# Shaping a nanobody interface against a DUF5678 protein

The site considered here, on a DUF5678 domain-containing protein from Planctomycetota, poses a problem of mixed chemistry. Its helices, strands and loops present hydrophobic side chains among charges of both signs. A binder must cover the nonpolar surface while compensating any polar groups that it removes from water.

The target sequence, which may be one domain of the protein, is: MNMQEFLKNRQQFCPDELAKYAGKFVAWSPDGSRILASDDDEFRLDATIKASGHDPADVLVSFVPYPDEVILGGGGIVE

The starting binder is a 122-residue nanobody (VHH): QVQLVETGGGLVQAGGSLRLSCAASGNTSGIAFMGWYRQAPGKQRELVAAIDTEGETLYADSVQGRFTISRDNAKNAVYLQMNSLTPEDTAVYFCNAEKIRRTGRRYLNTYWGQGTQVTVSS

A model of the two together, with the target as the first chain:
């Protein structure tokens, strides 16, 4: 995975579109330009990723925070 | 946990230079990228520069040729040399680290420093 390409593309992802996924986990395309799958249950997400034709092991997953906690350049909050 | 500590901000006249430093500490295993973002009043935080563990760099168009990012892998530190500064570079500069964490799947965890003010006077 080219992480620089990923970061650049994800930074450019439309914030209003991303906000529609608030409270969910999202699986990013390898280049960071698209959301391949989303689910509020992170354990179900792998099945959705597989159904979309991708290997869950090759996909980065982020949690989308609610709008008042948007974090530029990132997508996840991990305990 | 990853902690990022920034130093080097301040006031400088247009045409001048500053060097920002950021060191990562804590559980730094898995950090794939470090870099700098900036936020001017009333604007969105924007990427300034990023560097990976292999030394490959990415710059915003507005700073290309004037700013140079570098890293010390042994210290998990990054530096931003800022030359030919203009008042439009005035912002809070935030250090950033992107860590890949694997617990059954690959999570991308993003960490931020507290920010350091850079003010470029005319």
């Amino acid at each position: 995975m080219n992480m620089q390409e990923f970061l650049k593309n994800r930074q450019q992802f439309c914030p209003d579109e991303l906000a529609k996924y608030a409270g969910k986990f999202v699986a990013w395309s390898p280049d960071g330009s698209r959301i391949l799958a989303s689910d509020d249950d992170e354990f179900r997400l792998d099945a959705t990723i597989k159904a979309s034709g991708h290997d869950p092991a090759d996909v980065l997953v982020s949690f989308v925070p609610y709008p008042d906690e948007v974090i530029l350049g990132g997508g996840g909050i991990v305990e | 946990q990853v902690q990022l500590v920034e130093t080097g901000g301040g006031l400088v006249q247009a045409g001048g230079s500053l060097r920002l430093s950021c060191a990562a500490s804590g559980n730094t295993s898995g950090i794939a990228f470090m870099g700098w973002y900036r936020q001017a009043p009333g604007k969105q935080r924007e990427l300034v520069a990023a560097i990976d563990t292999e030394g490959e760099t990415l710059y915003a168009d507005s700073v290309q040729g004037r700013f140079t990012i570098s890293r010390d892998n042994a210290k998990n530190a990054v530096y931003l040399q800022m030359n030919s500064l203009t008042p439009e570079d005035t912002a809070v500069y935030f250090c950033n680290a992107e860590k890949i964490r694997r617990t059954g799947r690959r999570y991308l965890n993003t960490y931020w420093g507290q920010g350091t003010q850079v003010t470029v006077s005319s």

None of these binders has been made or assayed, and all structures and outcomes are computed. Residues are numbered sequentially along each chain, without an antibody numbering scheme. Each trial modifies the best design so far, called the template, and is compared with it.

## Trial 1: T110D

With T110D, the binder is predicted to hold the target less firmly than the starting design does. The substitution adds a negative charge to CDR3. Neither sequence can be placed reliably on the target, so contacts cannot explain the loss, and the starting design remains the template.

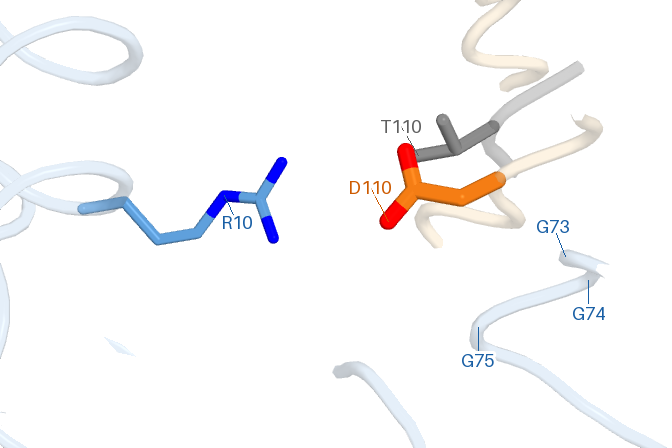
T110D is shown with target Arg10, Gly73, Gly74 and Gly75, with the old side chain gray, the new one orange and target residues blue. Only one of the repeated predictions is pictured each time, with dashes for its possible hydrogen bonds; only those that persist from model to model count as bonds in the text.

## Trial 2: A32V and R105Y

With A32V and R105Y, predicted binding comes out about equal to the template's. The first enlarges a small CDR1 side chain, and the second exchanges a CDR3 charge for an aromatic ring. The binding geometry remains uncertain, and neither is kept.

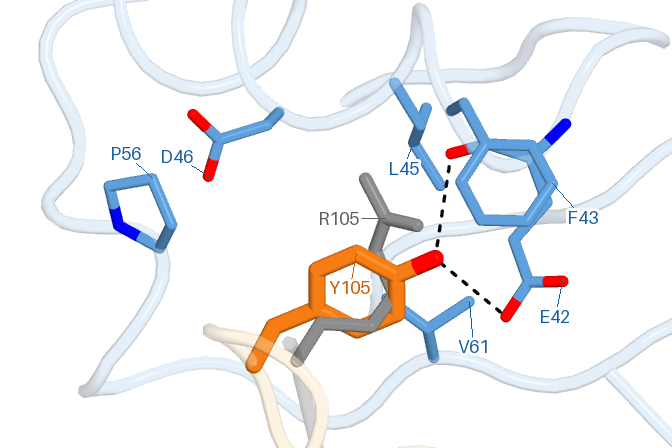
R105Y is shown with target Glu42, Phe43, Leu45, Asp46, Pro56 and Val61.

## Trial 3: R105Q and N109E

The variant with R105Q and N109E shows essentially unchanged predicted binding. Both substitutions make CDR3 more negative, but there is still no dependable model of the complex to interpret. The template stays as it is.

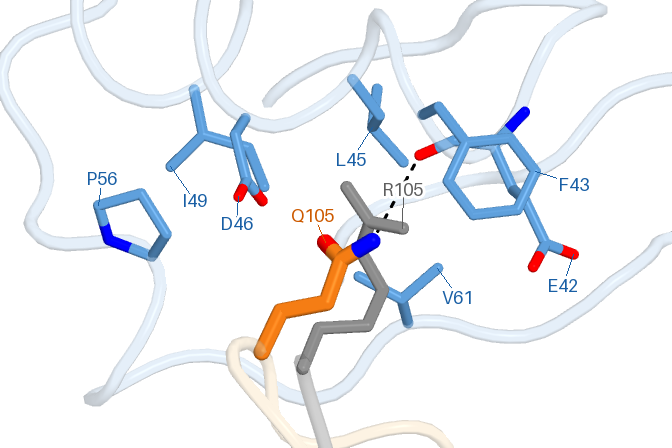
R105Q is shown with target residues including Glu42, Asp46, Ile49 and Val61.

## Trial 4: F33W

For the F33W variant, the computed affinity improves. Whereas the Phe33 design has no settled placement, Trp33 in CDR1 lies against target Met3, Phe6 and Leu7. The larger indole ring plausibly covers enough of this hydrophobic helical surface to anchor the nanobody. This variant becomes the template.

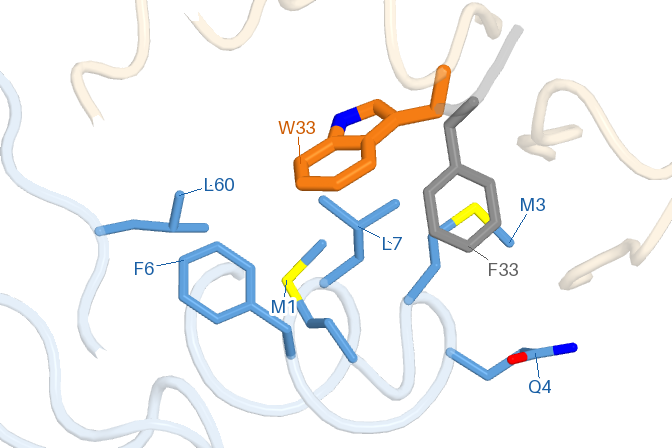
F33W is shown with target residues including Met3, Phe6, Leu7 and Leu60.

## Trial 5: W33L

For W33L, the prediction is weakened binding relative to the template. Leucine replaces the CDR1 ring that covers target Met3, Phe6 and Leu7, and the binder's placement becomes uncertain again. Hydrophobicity alone appears insufficient here, and Trp33 stays.

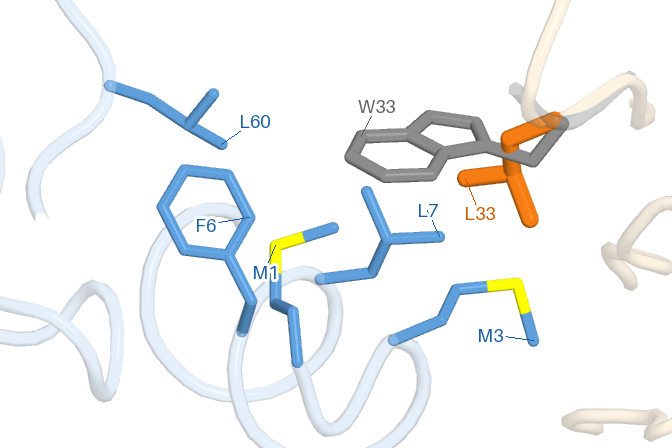
W33L, laid onto the earlier design's pose, is shown with target Met1, Met3, Phe6, Leu7 and Leu60.

## Trial 6: E56D and R106L

The pair E56D and R106L is predicted to enhance affinity over the template. In CDR2, Asp56 only grazes target Met3 and Gln4, as Glu56 does. In CDR3, Leu106 retains the arginine's main-chain hydrogen bond to target Val61 and its contact with Leu60, and also reaches target Asp58. Elsewhere, binder Tyr107 gains packing against target Glu42, and binder Tyr111 against target Val78.

A nonpolar neighbour may suit target Leu60 better than a charged one, although the two substitutions are not tested separately. Both are carried forward.

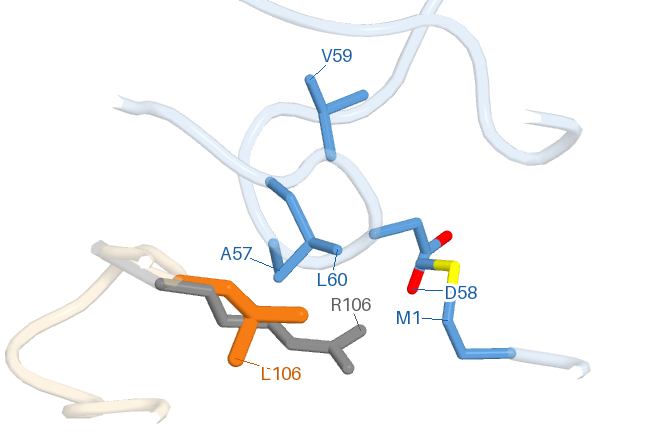
R106L is shown with target Met1, Ala57, Asp58, Val59 and Leu60.

## Trial 7: G104L and Y107K

With G104L and Y107K, the modelled binder holds the target far less firmly. In CDR3, Gly104 only brushes target Ala57, whereas Leu104 rests against target Phe43. Binder Tyr107 hydrogen-bonds to target Glu42 and lies against both Glu42 and Val61. Lysine makes a salt bridge to that glutamate but gives up the valine, and binder Leu108 loses contact with target Leu60.

Lost aromatic packing, lost glycine flexibility or both may outweigh the new contacts. The pair is discarded.

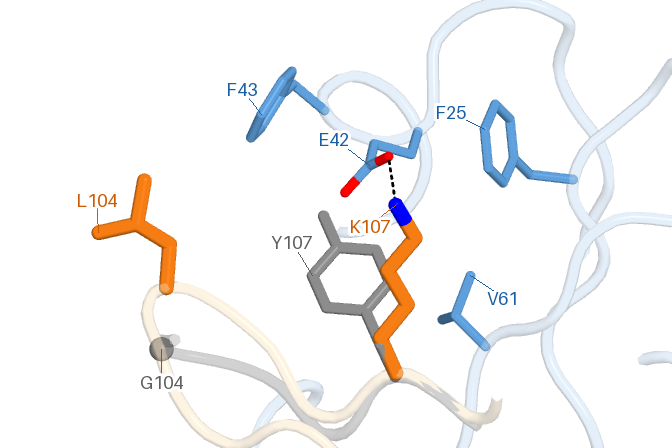
Y107K and G104L are shown with target Phe25, Glu42, Phe43 and Val61.

## Trial 8: W33L

With W33L on the current template, predicted binding comes out weaker. Leu33 still touches target Met3 and Leu7 but, unlike tryptophan, misses Phe6, which suggests that side-chain size matters. Binder Asp52 and Tyr107 also lose their respective contacts with target Met3 and Val61. New contacts from binder Tyr37, Arg102 and Thr110 do not make up the difference, and Trp33 is retained.

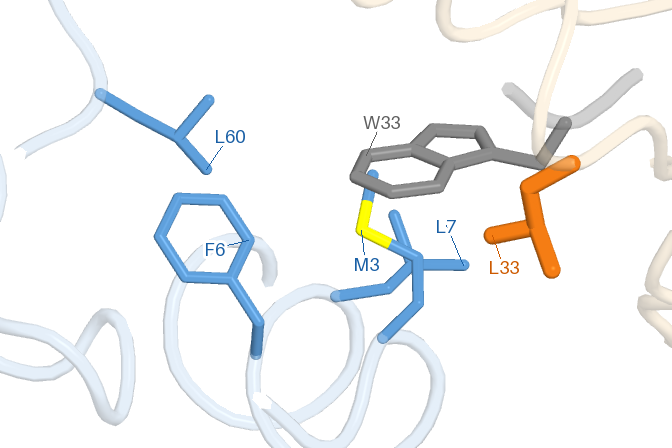
W33L is shown with target Met3, Phe6, Leu7 and Leu60.

## Trial 9: D52E and L106I

The variant with D52E and L106I shows much poorer predicted binding. Asp52 in CDR2 lies against target Met3, but the longer Glu52 finds no stable partner. Binder Ile106 keeps the main-chain bond to target Val61 and the contact with Leu60, while losing Asp58.

The binder shifts, gaining contacts at target Arg10 and Gln11, but its Trp33, Thr57 and Ile100 part from target Phe6, Gln4 and Leu60, respectively. Either the longer acid or isoleucine's branching near the backbone could disturb the fit. Neither is kept.

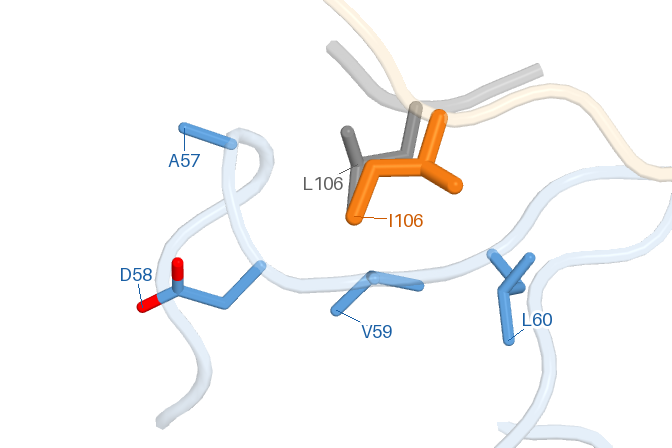
L106I is shown with target Ala57, Asp58, Val59 and Leu60.

## Trial 10: D52M and Y111I

For the variant with D52M and Y111I, the computed affinity declines. Binder Met52 exchanges the aspartate's contact with target Met3 for Gln4 and Leu7. In CDR3, Ile111 loses the tyrosine's packing against target Val78 and only skims Gly75. The loss cannot be assigned to either position alone, and the template is unchanged.

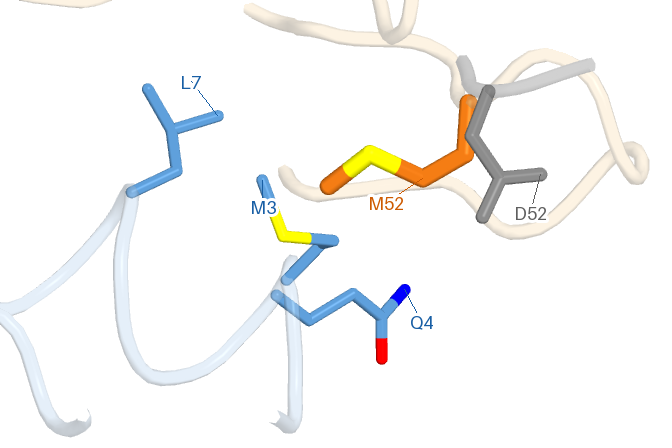
D52M is shown with target Met3, Gln4 and Leu7.

## Trial 11: T110D

For T110D, the prediction is weakened binding relative to the current template. Binder Thr110 rests against target Gly75, whereas Asp110 forms a salt bridge with target Arg10, which binder Leu108 now also touches. However, binder Trp33, Asp52 and Tyr111 lose their respective contacts with target Phe6, Met3 and Val78.

Binder Glu98 already pairs with that arginine in the template, so a second carboxylate may compete for the same charge. The substitution is not adopted.

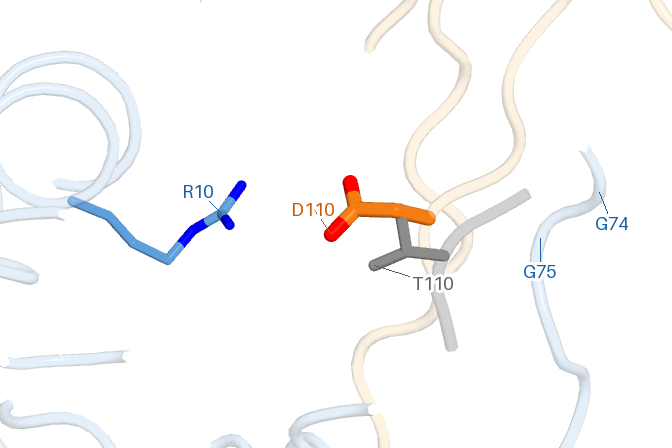
T110D is shown with target Arg10, Gly74 and Gly75.

## Trial 12: Y111F

Compared with the template, Y111F is predicted to preserve affinity. Binder Phe111 gives up the tyrosine's contact with target Val78 and lies lightly against Gly74 and Gly75. Neither the hydroxyl nor the valine contact therefore seems essential. With no clear gain, Tyr111 stays.

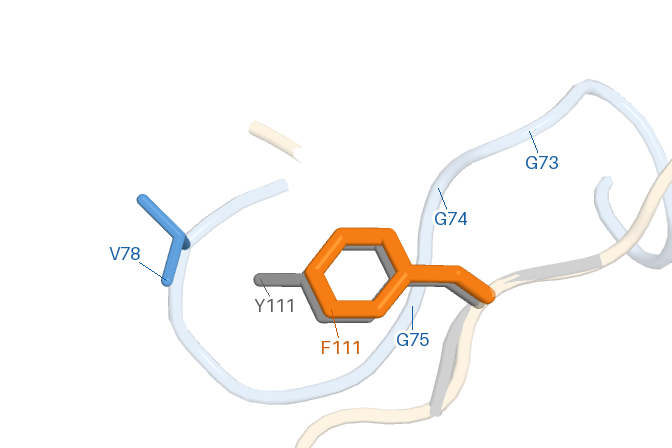
Y111F is shown with target Gly73, Gly74, Gly75 and Val78.

## Trial 13: E98L and T110D

With E98L and T110D, the binder is predicted to hold the target more firmly. In CDR3, Leu98 replaces the glutamate's salt bridge to target Arg10 with packing against that residue. Binder Asp110 takes over the salt bridge, leaving the threonine's contact with target Gly75.

The binder also shifts. Its framework Tyr37 hydrogen-bonds to the backbone of target Gln11, and binder Tyr37 and Arg45 replace Gln44 against target Pro15. Binder Trp33 leaves target Met3 and Phe6.

Because T110D alone weakens predicted binding on this same template, E98L is beneficial when Asp110 is present, though its effect alone is unknown. Target Arg10 may be better served by an acid and a nonpolar neighbour than by competing acids. Both substitutions enter the template.

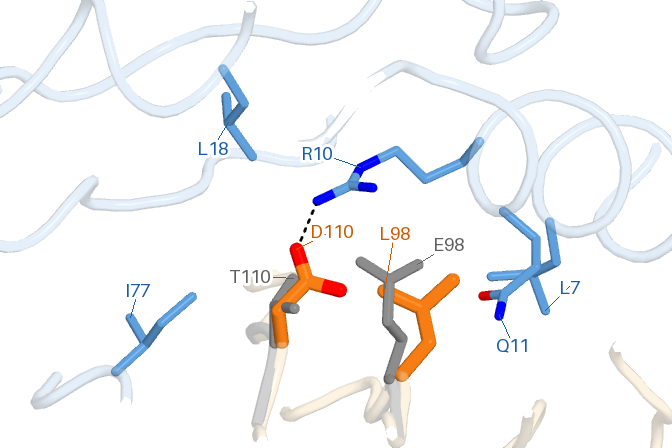
T110D and E98L are shown with target Leu7, Arg10, Gln11, Leu18 and Ile77, with the old binder laid onto the new pose.

## Trial 14: N109D

With N109D, predicted binding comes out stronger than for the template. Asn109 in CDR3 touches and hydrogen-bonds to target Glu79, whereas Asp109 has no persistent target contact, perhaps because the like charges repel. That local change does not explain the gain. A new salt bridge between binder Asp56 and target Lys8 suggests an indirect benefit. N109D is carried forward.

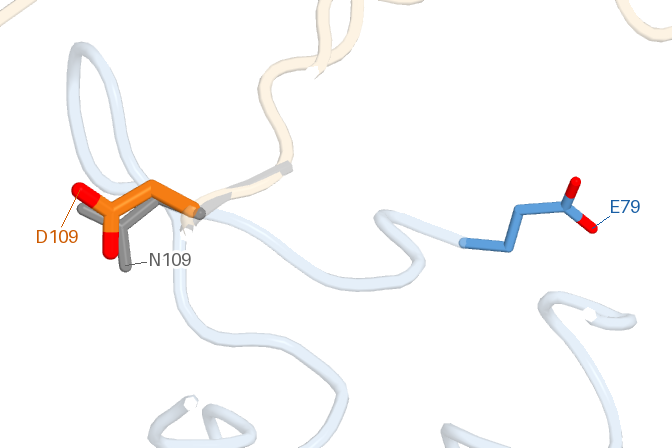
N109D is shown with target Glu79.

## Trial 15: D110E and Y111N

The variant with D110E and Y111N shows far poorer predicted binding. Binder Glu110 keeps the salt bridge to target Arg10, but Asn111 loses the tyrosine's contact with target Gly74 and finds no lasting replacement. The binder shifts, so that its Trp33 leaves target Lys8 and Gln11 and its Tyr37 loses the bond to Gln11, although its Gln44 regains target Pro15.

The longer acid, the missing ring or both may displace the interface. The pair is rejected.

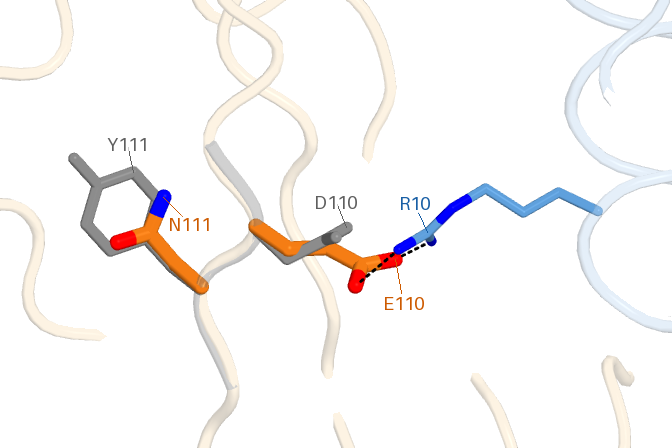
D110E and Y111N are shown with target Arg10, with the old binder laid onto the new pose.

## Trial 16: R105K and L108V

For the variant with R105K and L108V, the computed affinity holds about steady. Lys105 in CDR3 keeps the salt bridges to target Glu42 and Asp46, but lacks the arginine's hydrogen bonds to the backbone of target Pro56 and Val59 and its contact with Val61.

Binder Val108 no longer reaches target Trp28, yet retains the leucine's packing against Phe6, Arg10 and Leu60 and its main-chain bonds to Val61 and Ser62. Binder Ile100 loses target Met3. The preserved interactions appear sufficient, but the template is not replaced.

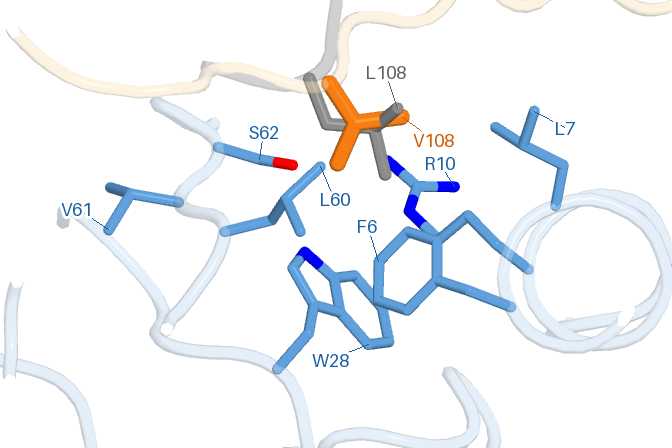
L108V is shown with target Phe6, Leu7, Arg10, Trp28, Leu60, Val61 and Ser62.

## The resulting design and the preferences of the site

The best design overall comes from trial 14 and carries F33W, E56D, E98L, R106L, N109D and T110D. It is predicted to bind far better than the starting nanobody, and its interface is modelled with confidence.

Its sequence is: QVQLVETGGGLVQAGGSLRLSCAASGNTSGIAWMGWYRQAPGKQRELVAAIDTEGDTLYADSVQGRFTISRDNAKNAVYLQMNSLTPEDTAVYFCNALKIRRTGRLYLDDYWGQGTQVTVSS

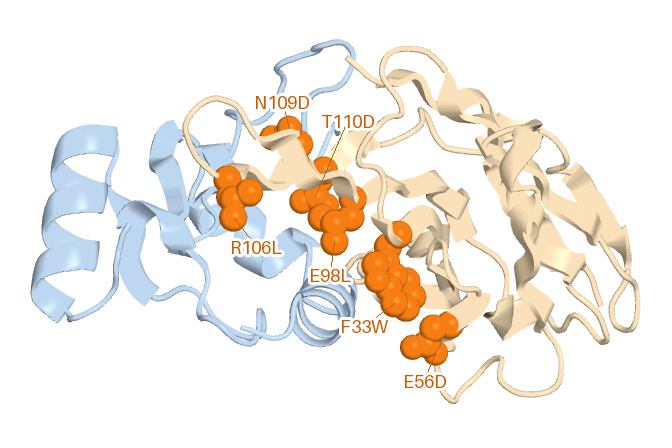
The whole final complex is shown with the target pale blue, the binder pale orange and the side chains that differ from the start as orange spheres.

The predictions favor a CDR3 that pairs its backbone with the target strand at Val61, with binder Leu106 and Leu108 covering target Leu60. Alongside, binder position 105 offers a positive charge to target Glu42 and Asp46, and binder Tyr107 combines a hydrogen bond with aromatic packing. Lys105 and Val108 are tolerated together.

On the target helix, the favored partners for Arg10 are a short acid at binder position 110 and a nonpolar side chain at 98. Binder position 33 prefers tryptophan to phenylalanine or leucine, and in the final model its ring covers target Leu7, Lys8 and Gln11. Binder Asp56 pairs with target Lys8, while framework Tyr37, Arg45 and Trp112 extend the interface over target Pro15.

The predictions disfavor leucine at binder position 33 and adding Asp110 while Glu98 remains. Less certainly, since the evidence comes from paired substitutions, they caution against replacing binder Asp52, Gly104 or Tyr107, placing isoleucine at 106, lengthening Asp110 or removing the aromatic ring at 111. A new salt bridge does not by itself ensure better predicted binding, and its value seems to depend on the packing and charges around it.